Target, a STAS domain-containing protein from Pseudoalteromonas: MKFKAHGLWRVHIENTTIYVALKGGFNREGVIDFQSDIIKRVMSEPTPCDSAVLNLSEFEMGTPDSLEATKEYFEGVKQRGYKWVDYIGVNPIAQYNLKQLWQGAKTEICFYPDEQAYIDAKPEHIKPLTELSQIRFEHPH

Starting binder, a nanobody: QLQLVESGGGLVQAGGSMRLSCAASRNIAYFLVGWHRQAPGKQRELVAKIMGSITFYADSVKGRFTISRDNTKNTVYLQMNSLKVEDTAVYYCAAYNFLSRKTYWGQGTQVTVSS

Computed backbone of the complex, before any changes:
């Protein structure tokens, strides 16, 4: 039995960096739809992405089966060779869990408490994050 | 290193079909694999690419071409239907390794579409 996908996201790609914001709670189907959409968007670019900015400030804890799908996703994502990933709005417990998921990859992972702290530290991301904020959160297909 | 060998090219009548194969010397399951083509006097252009089960197509071939893979054979296919004279080109397989950031190219296979 297939359940309706839950979770919302928005995506903006600039140069080789993908900017993503997640909103709400995700089930397994939602995680799968999100992964598929990200891959499709990256594949529409002439140059592969090598870095990511993920705003999780509006993200809610997912279901247990979404955690399983997330673990499966991370095995593939670690093979994509991201140089760095910056996380925004991730609490300390979730930071620990994300660090465990990234274990074994050479990817540099950094955490920032909110978007203001992020753009204060890295003002070069102001423009693409402003562009991201103008995109509607999408329902999974 | 990775070796890519294209096959399946040749002469075909317009409106016809042809399937190209790209055989890899090792596992390419996590590679971004694509088909490119180069007509005489033109720049090489992307035709289609695949990563996992997700595909992307150039607008000029959407609905006519299908990229697929068989990981048990380390092979990627390009099914070309409703062929047009403008599809005439040398078709190249390319595989990109995200970890090394290196692109591997095959030597190409000629596709000629006659009216």
């Amino acid at each position: 039995m297939k359940f309706k996908a839950h979770g919302l996201w928005r995506v903006h790609i600039e140069n080789t960096t993908i900017y993503v914001a997640l909103k709400g709670g995700f089930n397994r189907e939602g995680v799968i739809d999100f992964q598929s959409d990200i891959i499709k968007r990256v594949m529409s670019e002439p140059t592969p992405c090598d870095s990511a900015v993920l705003n999780l400030s509006e993200f809610e804890m997912g279901t247990p089966d979404s955690l399983e799908a997330t673990k499966e996703y991370f095995e593939g994502v670690k093979q994509r060779g991201y140089k760095w990933v910056d996380y925004i709005g991730v609490n300390p417990i979730a930071q620990y869990n994300l660090k465990q998921l990234w274990q074994g990859a050479k990817t540099e992972i950094c955490f920032y408490p909110d978007e203001q702290a992020y753009i204060d530290a890295k003002p070069e991301h102001i423009k693409p994050l402003t562009e991201l904020s103008q995109i509607r959160f999408e329902h999974p297909h | 290193q990775l070796q890519l060998v294209e096959s399946g090219g040749g002469l075909v009548q317009a409106g016809g079909s042809m399937r190209l194969s790209c055989a890899a010397s090792r596992n390419i399951a996590y590679f971004l694999v694509g088909w490119h083509r180069q007509a005489p006097g033109k720049q090489r252009e992307l035709v289609a690419k695949i990563m996992g089960s997700i595909t992307f197509y150039a607008d000029s071939v959407k609905g006519r071409f299908t990229i697929s893979r068989d990981n048990t054979k380390n092979t990627v296919y390009l099914q070309m239907n409703s062929l047009k004279v403008e599809d005439t080109a040398v078709y190249y397989c390319a595989a990109y390794n995200f970890l090394s950031r290196k692109t591997y190219w095959g030597q190409g296979t000629q596709v000629t579409v006659s009216s």

The target site includes a helical stretch carrying S36, I39, K40, V42 and M43, a loop carrying P48, and another helical stretch carrying E75, G76, Q79 and R80. Residues are numbered sequentially along each chain, not by an antibody scheme. All structures and outcomes here are computed predictions, not experimental measurements. Each variant is built on and compared with the current lead, initially the starting binder.

## Variant 1

Hypothetically, would K49L make this binder worse or better at binding the target?

Result: Worse, as predicted. In CDR2, K49 rests against target M43 and hydrogen-bonds to the backbone of M43 and E45. Leucine's side chain cannot make such bonds, which may be why the variant has no reliable modelled placement.

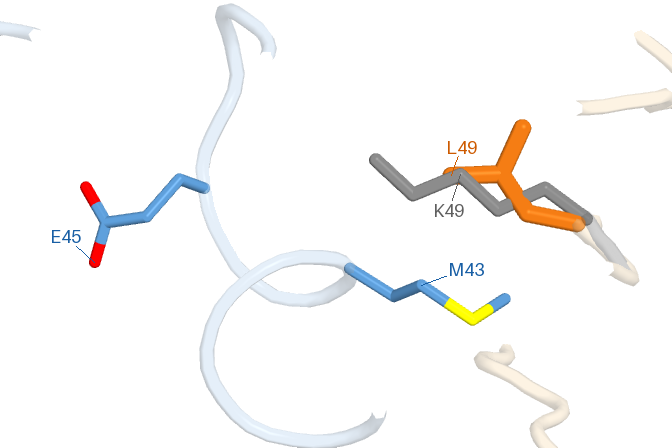
K49L laid onto the earlier design's pose, with the old side chain gray, the new one orange, and target M43 and E45 blue. These views use one predicted model apiece and draw its polar contacts as dashes; a bond that most other predictions lack is treated as absent in the text.

## Variant 2

Is the I50L variant worth pursuing for binding?

Result: No, it is predicted to bind worse. I50 in CDR2 only grazes target M43, and with leucine the binder's position is uncertain. So slight a contact does not explain the loss.

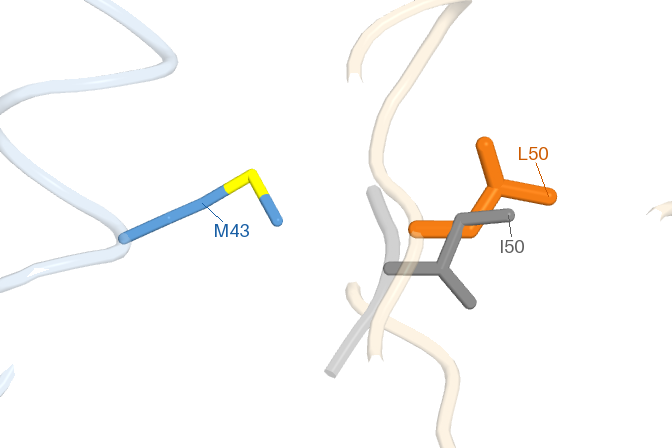
I50L beside target M43.

## Variant 3

Does Y30V raise, lower or preserve binding?

Result: It lowers predicted binding. Y30 in CDR1 lies against target Q79, while the valine variant settles into no clear pose. Valine may be too short to reach that helix.

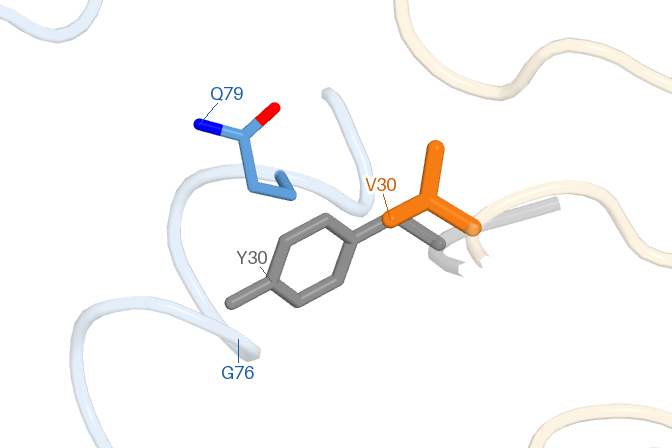
Y30V with target G76 and Q79.

## Variant 4

Consider I54V. Does it raise, lower or preserve binding?

Result: It raises predicted binding, and the edit joins the current lead. Both side chains at this CDR2 position touch target S36, I39, K40 and M43. Elsewhere, binder Y30 gains contact with target E75, binder K49 loses its bond to E45, and binder F56 leaves M43 and S44. The smaller valine may let the nanobody seat itself differently.

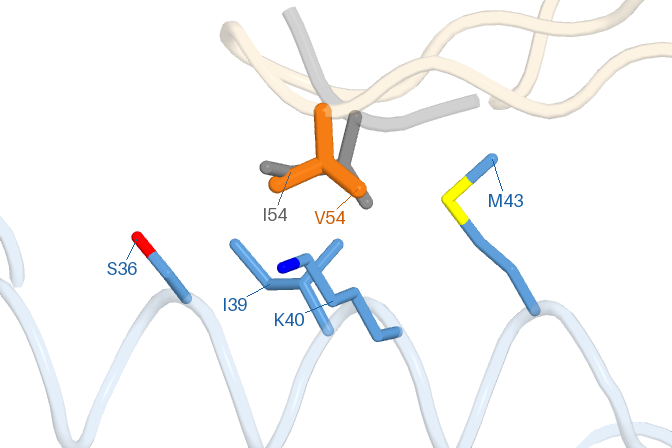
I54V with target S36, I39, K40 and M43.

## Variant 5

With V54 in place, does K49L hurt or help binding?

Result: It hurts predicted binding badly. In the current lead, K49 still touches target M43 and bonds to its backbone, whereas leucine again yields no dependable pose. That remaining hydrogen bond probably helps anchor CDR2.

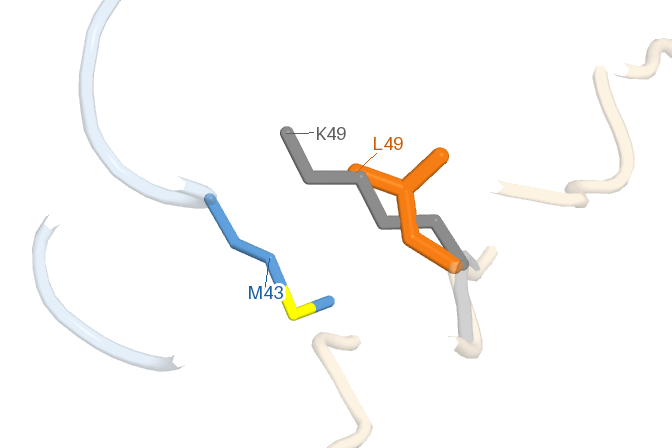
K49L laid onto the earlier design's pose, beside target M43.

## Variant 6

What is the impact of Y30V on the current lead's binding strength?

Result: Predicted strength falls sharply. Binder Y30 now spans target E75, G76 and Q79, and the valine variant cannot be placed with confidence. Glycine leaves an open patch on a helix, which a broad ring probably covers better than a short, branched side chain.

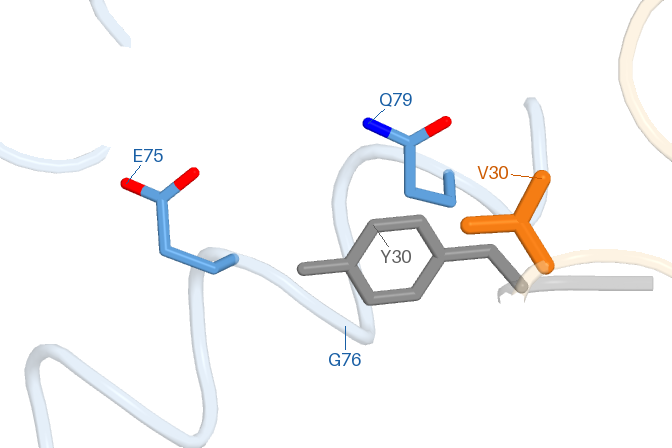
Y30V with target E75, G76 and Q79.

## Variant 7

Would F98Y make the binder worse or better at binding?

Result: Better, by prediction, and the edit is carried forward. This CDR3 ring keeps its contacts with target P48 and R80 and now reaches V42. Binder R101 also no longer sits near the like charge of target K83. Fuller packing and reduced repulsion may both contribute.

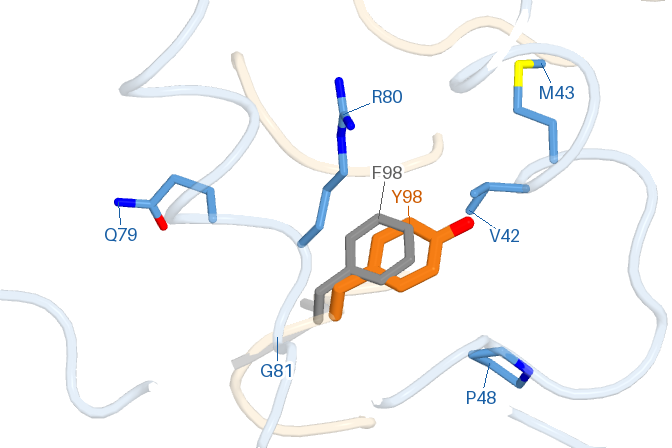
F98Y among target V42, M43, P48, Q79, R80 and G81.

## Variant 8

Is V54I worth pursuing now that Y98 is present?

Result: No, it is expected to bind far worse. Binder V54 fits against target S36, I39, K40 and M43, and restoring isoleucine leaves the complex poorly defined. As the earlier swap suggests, the extra carbon may be awkward against this helix.

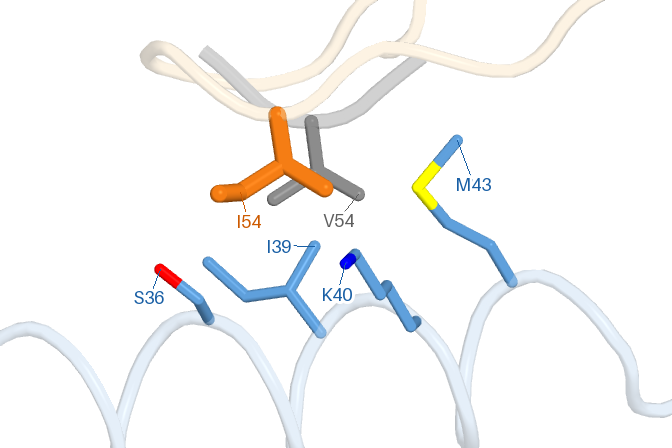
V54I with target S36, I39, K40 and M43.

## Variant 9

Does Y98M raise, lower or preserve binding?

Result: It greatly lowers predicted binding. Binder Y98 bridges target V42, P48 and R80, but no convincing pose emerges with methionine. Since phenylalanine also packs here, a rigid aromatic ring seems to matter, and such rings pair well with proline and arginine.

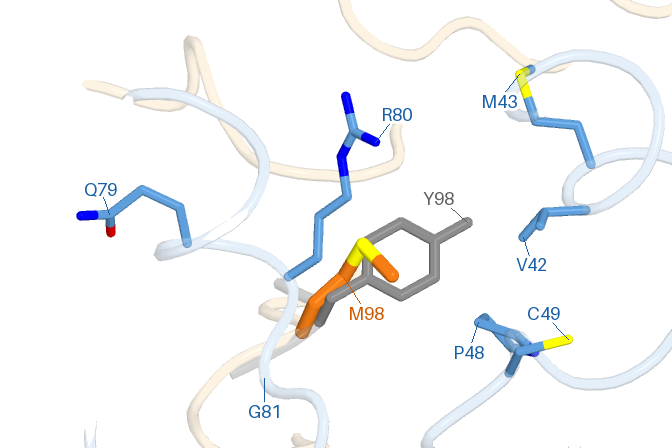
Y98M with nearby target residues, including V42, P48 and R80.

## Variant 10

Consider L99N. What does it do to binding?

Result: It lowers predicted binding steeply. L99 in CDR3 leans on target Q79, and the asparagine variant has no trustworthy placement. A polar amide is probably a poor substitute for leucine's nonpolar surface.

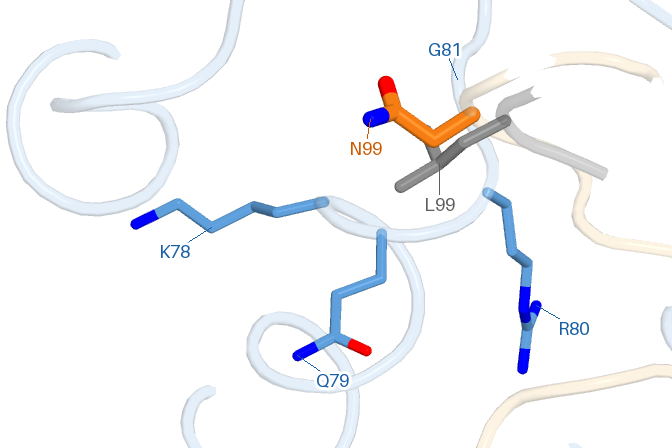
L99N with target K78, Q79, R80 and G81.

## Variant 11

Does I50P hurt or help binding?

Result: It hurts predicted binding severely. Binder I50 hardly meets target M43, yet proline leaves the pose unresolved. Because leucine also loses here, isoleucine may support the shape of CDR2, which proline's constrained backbone could disturb further.

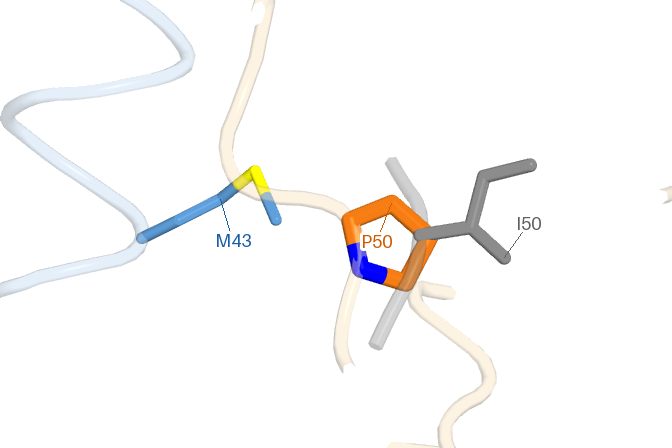
I50P laid onto the earlier design's pose, beside target M43.

## Variant 12

How does Y96F affect binding strength?

Result: Predicted strength increases, and F96 enters the current lead. This CDR3 ring contacts target P48 with or without its hydroxyl. Binder R101 now also touches P48 and hydrogen-bonds to its backbone, so removing the hydroxyl may help CDR3 settle against the target loop.

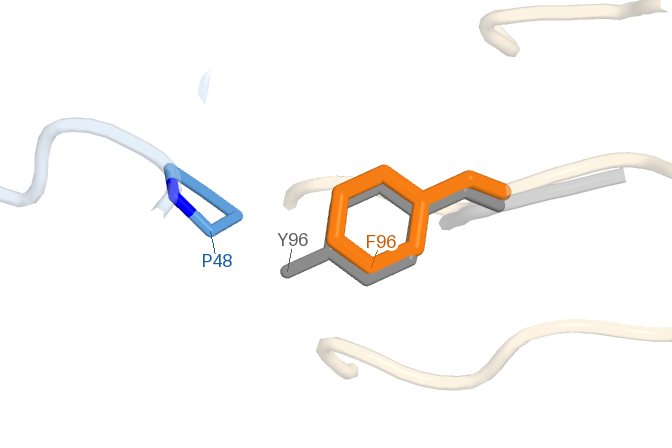
Y96F beside target P48.

## Variant 13

Would Y30H make the binder worse or better at binding?

Result: Far worse, in the prediction. Histidine keeps the contact with target Q79 but gives up E75 and G76, and binder R101 stops packing against P48. The smaller, more polar ring apparently covers too little of the helix.

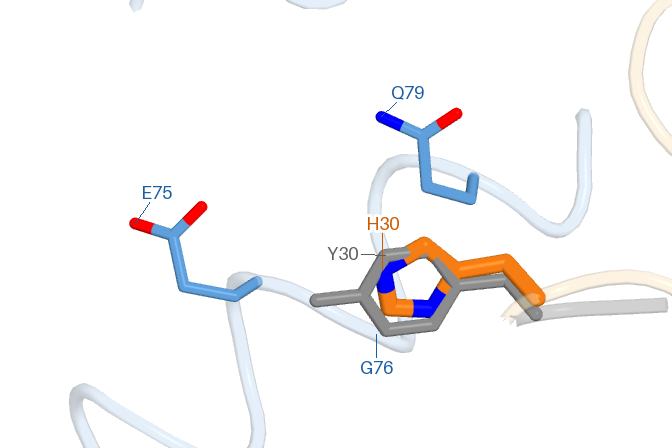
Y30H with target E75, G76 and Q79.

## Variant 14

Is the G52E variant worth pursuing for binding?

Result: Yes, it is predicted to bind far better and becomes the current lead. G52 in CDR2 makes no consistent target contact, whereas glutamate lies against target I39 and forms a salt bridge with R80. Its carbon stem and charged tip likely suit this meeting of nonpolar and basic surface.

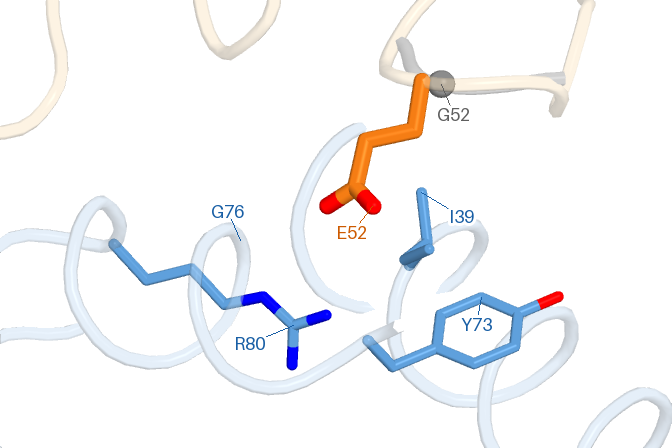
G52E with target I39, Y73, G76 and R80.

## Variant 15

Does Y30R raise, lower or preserve binding?

Result: It lowers predicted binding by a wide margin. Arginine touches target E75 and Q79 and forms a salt bridge with E75, but loses G76. Elsewhere, binder M51 gains contact with target R80, while binder E52 and R101 gain hydrogen bonds to Q35 and the R80 backbone, respectively. These additions apparently cannot replace a ring lying over G76.

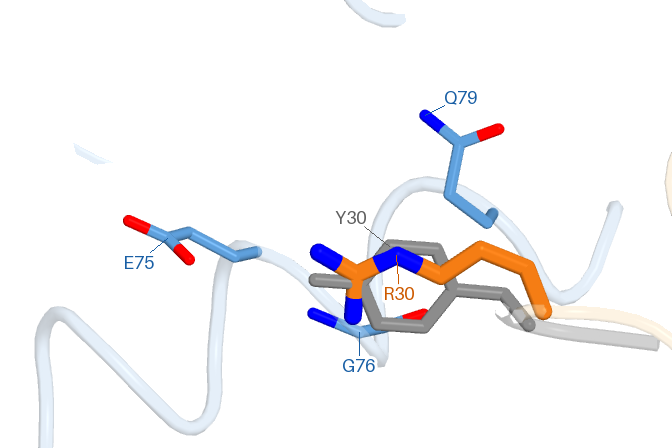
Y30R with target E75, G76 and Q79.

## What this target wants

The best design carries G52E + I54V + Y96F + F98Y. It has a confidently modelled interface and is predicted to bind far better than the starting binder.

Its sequence: QLQLVESGGGLVQAGGSMRLSCAASRNIAYFLVGWHRQAPGKQRELVAKIMESVTFYADSVKGRFTISRDNTKNTVYLQMNSLKVEDTAVYYCAAFNYLSRKTYWGQGTQVTVSS

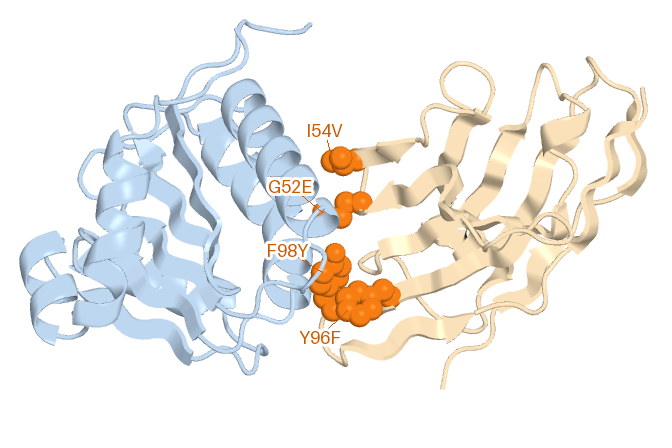
The final complex, with the target pale blue, the binder pale orange, and side chains that differ from the start as orange spheres.

In the binder's CDR1, the predictions favor tyrosine at 30, covering target E75, G76 and Q79. In CDR2, they favor lysine at 49 for the backbone of target M43, glutamate at 52 for R80, and a compact valine at 54 against the I39 helix. Binder L32 and M51 also pack around target M43, though neither is varied. In CDR3, they favor phenylalanine at 96 and tyrosine at 98 around target P48, supported by binder R101, with leucine at 99 against target Q79.

The predictions argue against valine, histidine or arginine at 30, leucine at 49, isoleucine at 54, methionine at 98 and asparagine at 99. They also favor keeping I50 over leucine or proline, even though it scarcely reaches the target.